# Nanobody binding to a Spongiibacteraceae GIY-YIG nuclease family protein

Target sequence: MTTDTRPWWVYVLLCRDGRTYTGMALNVEARYEAHLSGRGSLFTRINKPVCIVGARQFNTRTEAHREELALKKAGRYWVRRWCRTNPYTQLSSS

Starting nanobody, numbered sequentially like the target: QVQLQESGGGLVQAGGSLRLSCAASGRTDIIHVMGWFRQAPGKEREFVAAILIFTDITKYVDSVKGRFTISRDNSKNTVYLEMNSLKPEDTAVYYCGAGRPIPSPGKIKVSYDYWGQGTQVTVSS

The two are predicted to dock like this:
């Protein structure tokens, strides 16, 4: 059985009103730019993202999709913990 | 739209400790990052520490790592800077800043749009 082994990512965006958006992509930065320009989703078009707060790469698309679904069902507390254990962006010192 | 008020500054002997507080009020829903900066006489204001509100992920300038701790109170819009093992070179006016991330490649840059009036910390030898 053939498995998609491309480097799929699950990512979480923090949005302007403090809510989060969860998605998956092969290129997180490119997908984030799409969200910023209003081409990503209705949710992020209305509630613009401010940063990528967490992301994790998976070995297969199936594993990434399973994690994405789990995060979409999760409450805010679990999403926050996930982002803390899968940080994507560091704060700058300037 | 956002007001920041620092407190907790004072005079302390070298090796001592202080805890600074910064209370935010107003439109705090638009604040995603809070941080501490300091400015000694004749020097430029420098970054000390910051915290990302959603995750509590922190950043420190190298000169304070292991000595200073930034934290926040979830039930209040308040950020703290616990300063231990203070040195005379830590003497400065400490400012609280607040703002939002700026999308950028790599590290999160922050736009600090709101500032407090500052609190003096003096460390005597």

All structures and binding effects here are computed rather than measured, and may be mistaken.

## 1. Position 106

Arginine in place of Gly106, in the binder's CDR3, has a favorable predicted effect on binding. Glycine only grazes the target's Glu29 and Thr89, whereas arginine lies against Glu29 and forms a salt bridge with it. This charge pairing probably outweighs the loss of a backbone hydrogen bond from binder Ile108 to target Ser92. The variant becomes the baseline, the design on which further edits are made.

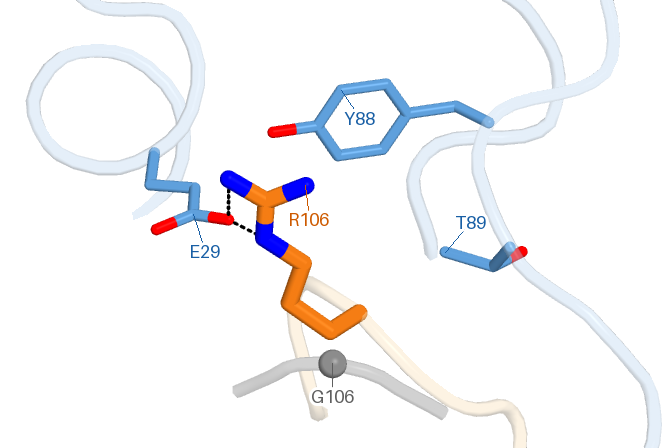
Arginine in place of Gly106 near target Glu29, Tyr88 and Thr89, with the old side chain gray, the new one orange and target residues blue. Dashes in these pictures mark polar contacts in a single prediction; the discussion ignores those that don't recur across predictions.

## 2. Position 52

Carrying valine in place of Leu52 in CDR2, the binder is predicted to bind worse than the baseline. Both side chains rest on the target's Leu91, and the small shifts elsewhere offer no clear explanation. The shorter valine may fill the space less well, and leucine stays.

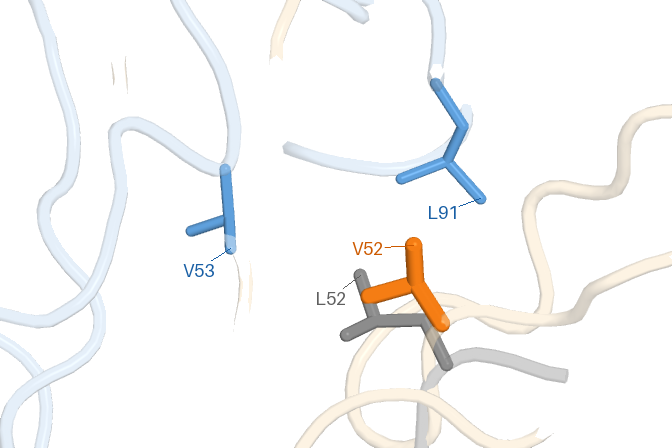
Valine in place of Leu52, with target Val53 and Leu91.

## 3. Positions 54, 59 and 101

With aspartate in place of Phe54, valine in place of Lys59 and threonine in place of Pro101, predicted affinity falls sharply. No reliable bound arrangement emerges. In the baseline, Phe54 sits among the target's Leu14, Thr20, Val53, Arg76, Val79 and Arg80, while Lys59 meets Leu91 and Pro101 meets Val50 and Cys51. Burying a carboxylate in the largely nonpolar site of Phe54 is plausibly costly, but the edits cannot be separated. None is kept.

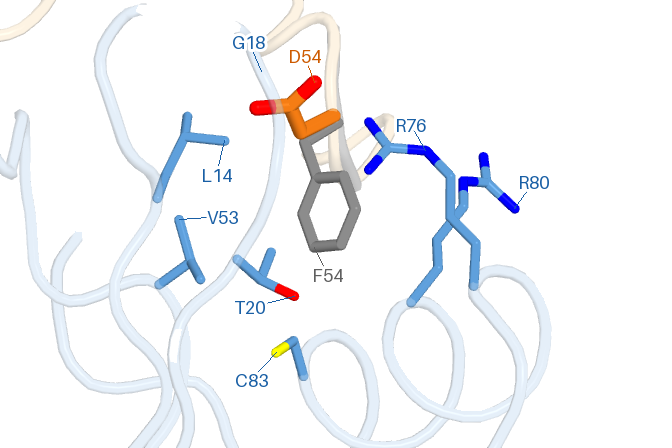
Aspartate in place of Phe54, laid onto the earlier pose, with target residues including Leu14, Thr20, Val53 and Arg80.

## 4. Positions 55 and 106

With isoleucine in place of Thr55 and tyrosine in place of Arg106, binding probably persists about unchanged. Position 55 trades a backbone hydrogen bond to the target's Arg84 for packing against Val53, Cys83 and Arg84. Tyrosine gives up the salt bridge but lies against target Glu29 and Tyr88, with backbone hydrogen bonds to Thr89 and Gln90. Gains and losses may cancel, and the baseline stands.

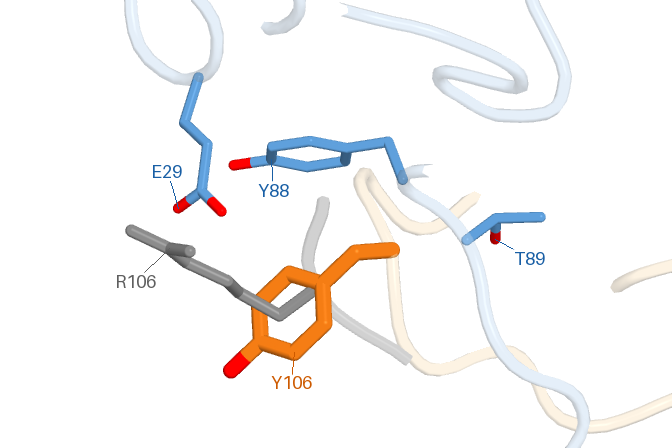
Tyrosine in place of Arg106, with target Glu29, Tyr88 and Thr89.

## 5. Positions 100 and 108

Isoleucine in place of Arg100 and leucine in place of Ile108 together make the binder bind better, according to the prediction. Neither residue at 100 holds a lasting contact. Leucine preserves the packing on target Cys51, Thr89 and Leu91 and the backbone pairing with Gln90 and Ser92, though it no longer packs against Gln90. Binder Ser104 gains backbone hydrogen bonds to target Tyr32 and Val50, but these also appear in step 4 without a net benefit, so the cause is uncertain. Both edits are carried forward.

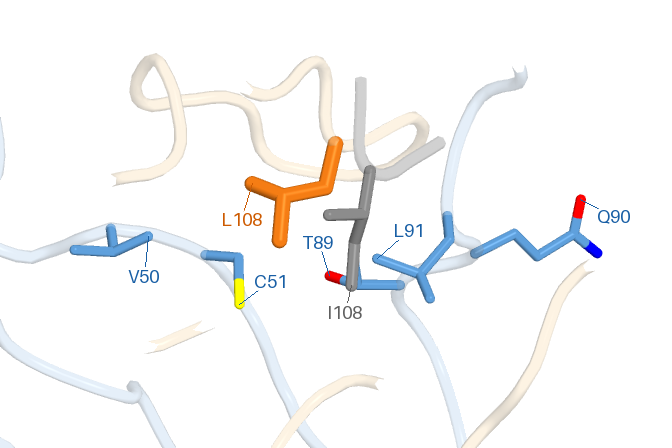
Leucine in place of Ile108, with target Val50, Cys51, Thr89, Gln90 and Leu91.

## 6. Positions 54 and 111

The predicted effect of isoleucine in place of Phe54 with threonine in place of Ser111 is unfavorable. Isoleucine still reaches the target's Leu14 and Arg80, but loses Thr20, Val53, Arg76, Cys83 and the backbone hydrogen bond to Arg80. Since position 111 has no stable contact either way, the missing ring is the likelier cause in this setting. The pair is discarded.

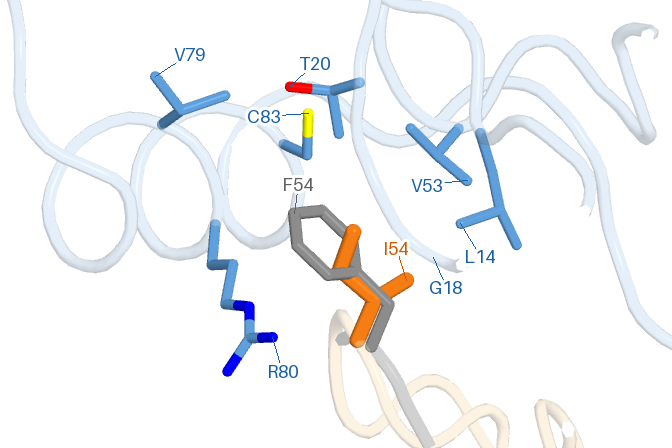
Isoleucine in place of Phe54, with target residues including Leu14, Val53, Arg80 and Cys83.

## 7. Positions 56 and 107

Carrying glutamate in place of Asp56 and asparagine in place of Lys107, the binder is expected to bind better than the baseline. The longer acid moves its salt bridge from the target's Arg80 to Arg84, against which it also packs. Position 107 remains marginal to the interface, while binder Ile57 settles onto target Thr89, Gln90 and Leu91. That added packing may contribute, although neither edit can be credited alone. Both enter the baseline.

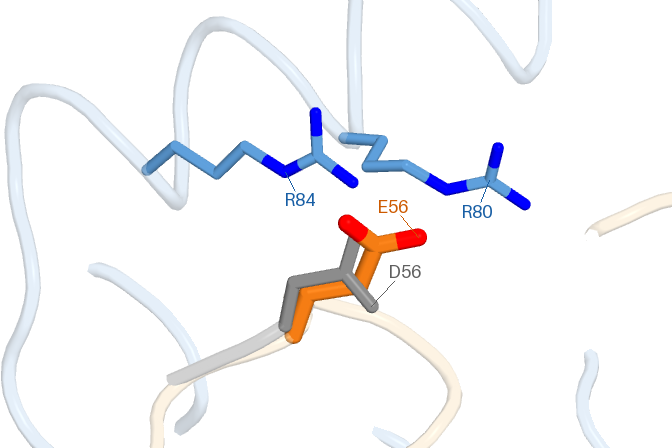
Glutamate in place of Asp56, with target Arg80 and Arg84.

## 8. Position 54

With asparagine in place of Phe54, predicted affinity diminishes. The small amide meets only the target's Gly18, abandoning the site around Leu14, Thr20, Val53, Arg76 and Arg80. Binder Leu52 and Thr55 move against Leu14, apparently without compensating. This isolated edit suggests that the site prefers a nonpolar occupant, and phenylalanine is retained.

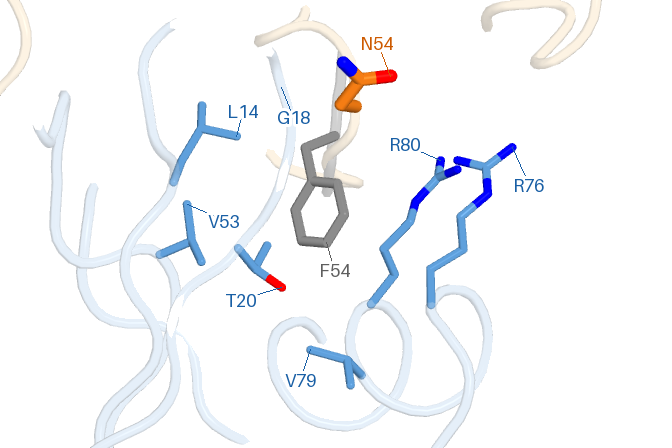
Asparagine in place of Phe54, with target residues including Leu14, Gly18, Val53 and Arg80.

## 9. Position 57

For the variant with asparagine in place of Ile57, binding probably stays much the same. Packing against the target's Thr89, Gln90 and Leu91 gives way to glancing contact with Pro87, Thr89 and Leu91, while binder Val33 picks up Leu91. The isoleucine's packing thus seems dispensable, which weakens it as an explanation for step 7. The baseline is unchanged.

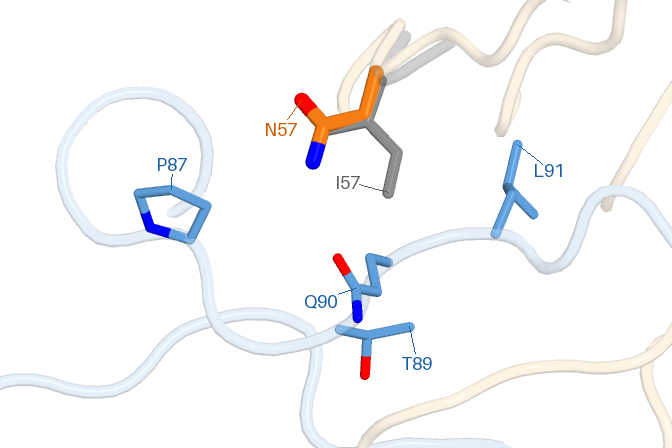
Asparagine in place of Ile57, with target Pro87, Thr89, Gln90 and Leu91.

## 10. Positions 56 and 57

Aspartate in place of Glu56, combined with asparagine in place of Ile57, leaves predicted binding essentially no different. Asparagine again only brushes the target, and aspartate bridges to target Arg80 and Arg84 without packing on the latter. Read alongside step 9, this suggests that the acid's length matters little. Neither edit is adopted.

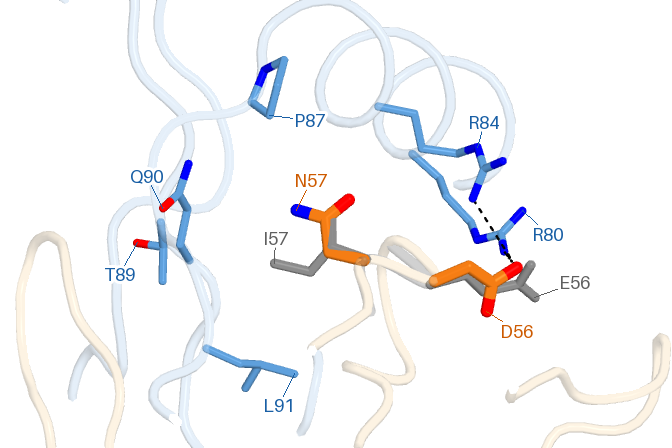
Aspartate in place of Glu56 and asparagine in place of Ile57, with target residues including Arg80, Arg84, Thr89 and Leu91.

## 11. Positions 33 and 54

Isoleucine in place of both Val33, in CDR1, and Phe54 has an unfavorable predicted effect. Ile33 makes firmer contact with the target's Leu91, but Ile54 again holds only Leu14 and Arg80, and binder Glu56 loses its salt bridge to target Arg84. The resemblance to step 6 points toward position 54, without isolating it. The baseline stands.

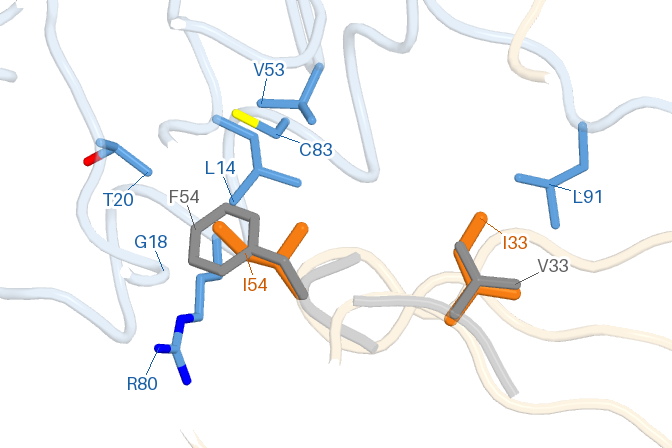
Isoleucine in place of Val33 and Phe54, with target residues including Leu14, Arg80 and Leu91.

## 12. Position 29

Carrying glutamine in place of Asp29 in CDR1, the binder is predicted to bind like the baseline. Aspartate skims the target's Arg16 and Asp17, and glutamine skims these and Gly18. Charge appears to count for little at this edge of the interface, and the edit is not kept.

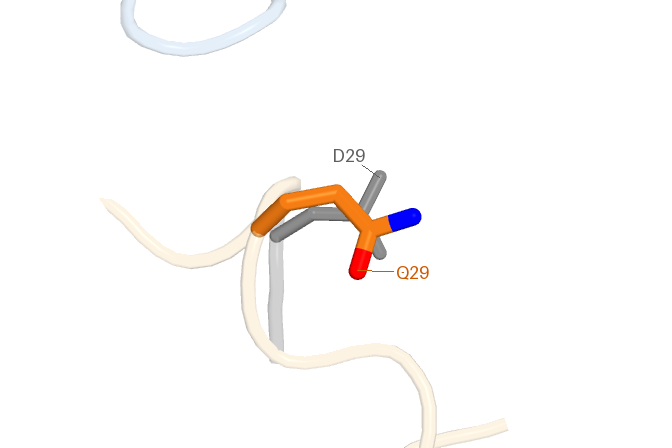
Glutamine in place of Asp29, with no target residue near enough to be drawn.

## 13. Positions 54, 106 and 108

With leucine in place of Phe54, lysine in place of Arg106 and isoleucine in place of Leu108, computed affinity declines. Leu54 keeps the target's Leu14, Val53 and the backbone hydrogen bond to Arg80, but covers less of the site. Lysine, despite its positive charge, loses arginine's salt bridge to target Glu29 and hydrogen bond to Tyr88, perhaps for want of the longer, branched guanidinium reach. Ile108 largely reproduces leucine's contacts, so the other edits are the likelier causes. All are discarded.

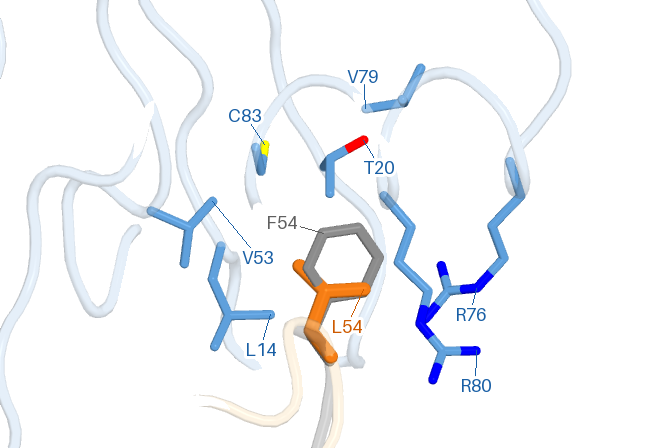
Leucine in place of Phe54, with target residues including Leu14, Thr20, Val53 and Arg80.

## 14. Positions 50, 104 and 105

With tyrosine in place of Ala50, lysine in place of Ser104 and glycine in place of Pro105, binding probably deteriorates greatly. Tyr50 gains packing on the target's Leu91, but CDR3 loses much of its hold. The backbone hydrogen bonds from position 104 to target Tyr32 and Val50 vanish, as do proline's packing on Glu29, Tyr32 and Ile52 and its backbone bonds to Ile52 and Thr89. Flexible glycine and bulky lysine may unsettle a turn shaped to this surface. The baseline is retained.

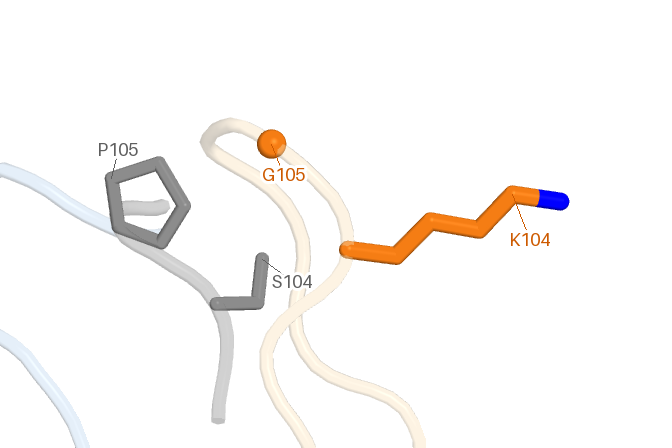
Lysine in place of Ser104 and glycine in place of Pro105, with the old binder laid onto the new pose and no target residue near enough to be drawn.

## 15. Positions 54, 56 and 112

Isoleucine in place of Phe54, glycine in place of Glu56 and phenylalanine in place of Tyr112 together improve predicted binding. Ile54 again touches only the target's Leu14 and Arg80, Gly56 gives up the Arg84 salt bridge, and Phe112 loses a faint contact with Ser94. The gains lie in CDR3, where Pro103 meets target Val50, Lys109 meets Ser94, and Val110 pairs its backbone with Ser92. Since Ile54 accompanies losses in steps 6 and 11, context seems decisive: glycine may let CDR2 relax and CDR3 seat more closely, though this is untested. All three edits are carried forward.

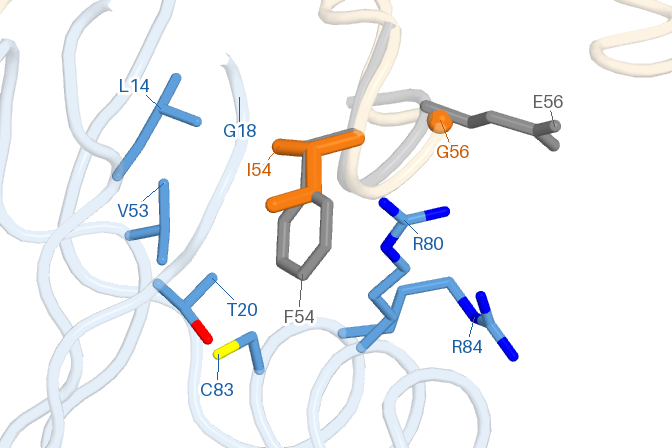
Isoleucine in place of Phe54 and glycine in place of Glu56, with target residues including Leu14, Arg80 and Arg84.

## 16. Positions 104, 106 and 108

Isoleucine in place of Ser104, tyrosine in place of Arg106 and phenylalanine in place of Leu108 have a strongly unfavorable predicted effect. The complex cannot be modelled with confidence, so the new contacts are unknown. Tyr106 is tolerated in step 4, which casts more suspicion on added bulk at 104, beside target Tyr32 and Val50, or at 108, against Cys51, Thr89 and Leu91. None is kept.

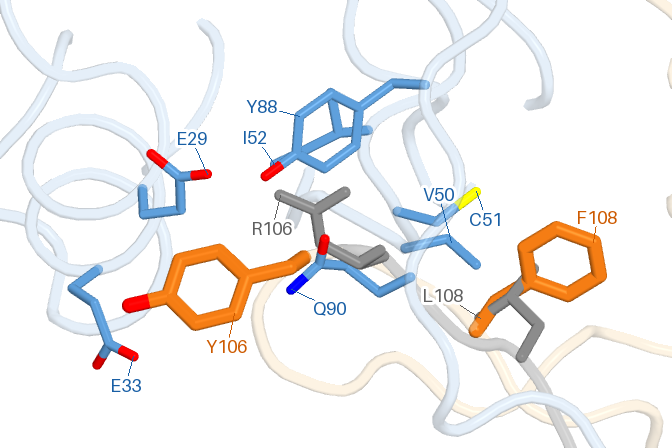
Tyrosine in place of Arg106 and phenylalanine in place of Leu108, with target residues including Glu29, Cys51, Tyr88 and Gln90.

## What the predictions favor

The best design comes from step 15 and is predicted to bind far better than the start, through a confidently modelled interface. It differs from the start by Ile54, Gly56, Ile100, Arg106, Asn107, Leu108 and Phe112.

Final sequence: QVQLQESGGGLVQAGGSLRLSCAASGRTDIIHVMGWFRQAPGKEREFVAAILIITGITKYVDSVKGRFTISRDNSKNTVYLEMNSLKPEDTAVYYCGAGIPIPSPRNLKVSFDYWGQGTQVTVSS

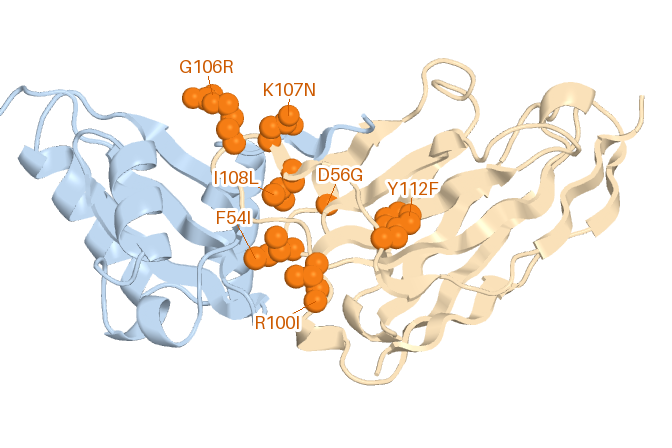
The final complex, with the target pale blue, the binder pale orange and side chains that differ from the start as orange spheres.

The predictions favor a CDR3 that pairs its backbone with the target at Val50, Ile52, Gln90 and Ser92. Its preferred side chains are a small serine at 104, proline at 105, arginine at 106 to engage target Glu29 and Tyr88, and an aliphatic residue at 108 against Cys51 and Leu91. In CDR2, they favor leucine at 52 against target Leu91 and a nonpolar residue at 54 against Leu14 and Arg80. Phenylalanine fills that site most fully, and isoleucine fares well only alongside Gly56 and Phe112.

Binder positions 29 and 57 appear tolerant, and a salt bridge from 56 is not essential. The changes to avoid are polar residues at 54, a shorter side chain at 52 and, on the evidence of combined edits only, added bulk at 104 or 108 or the loss of Pro105.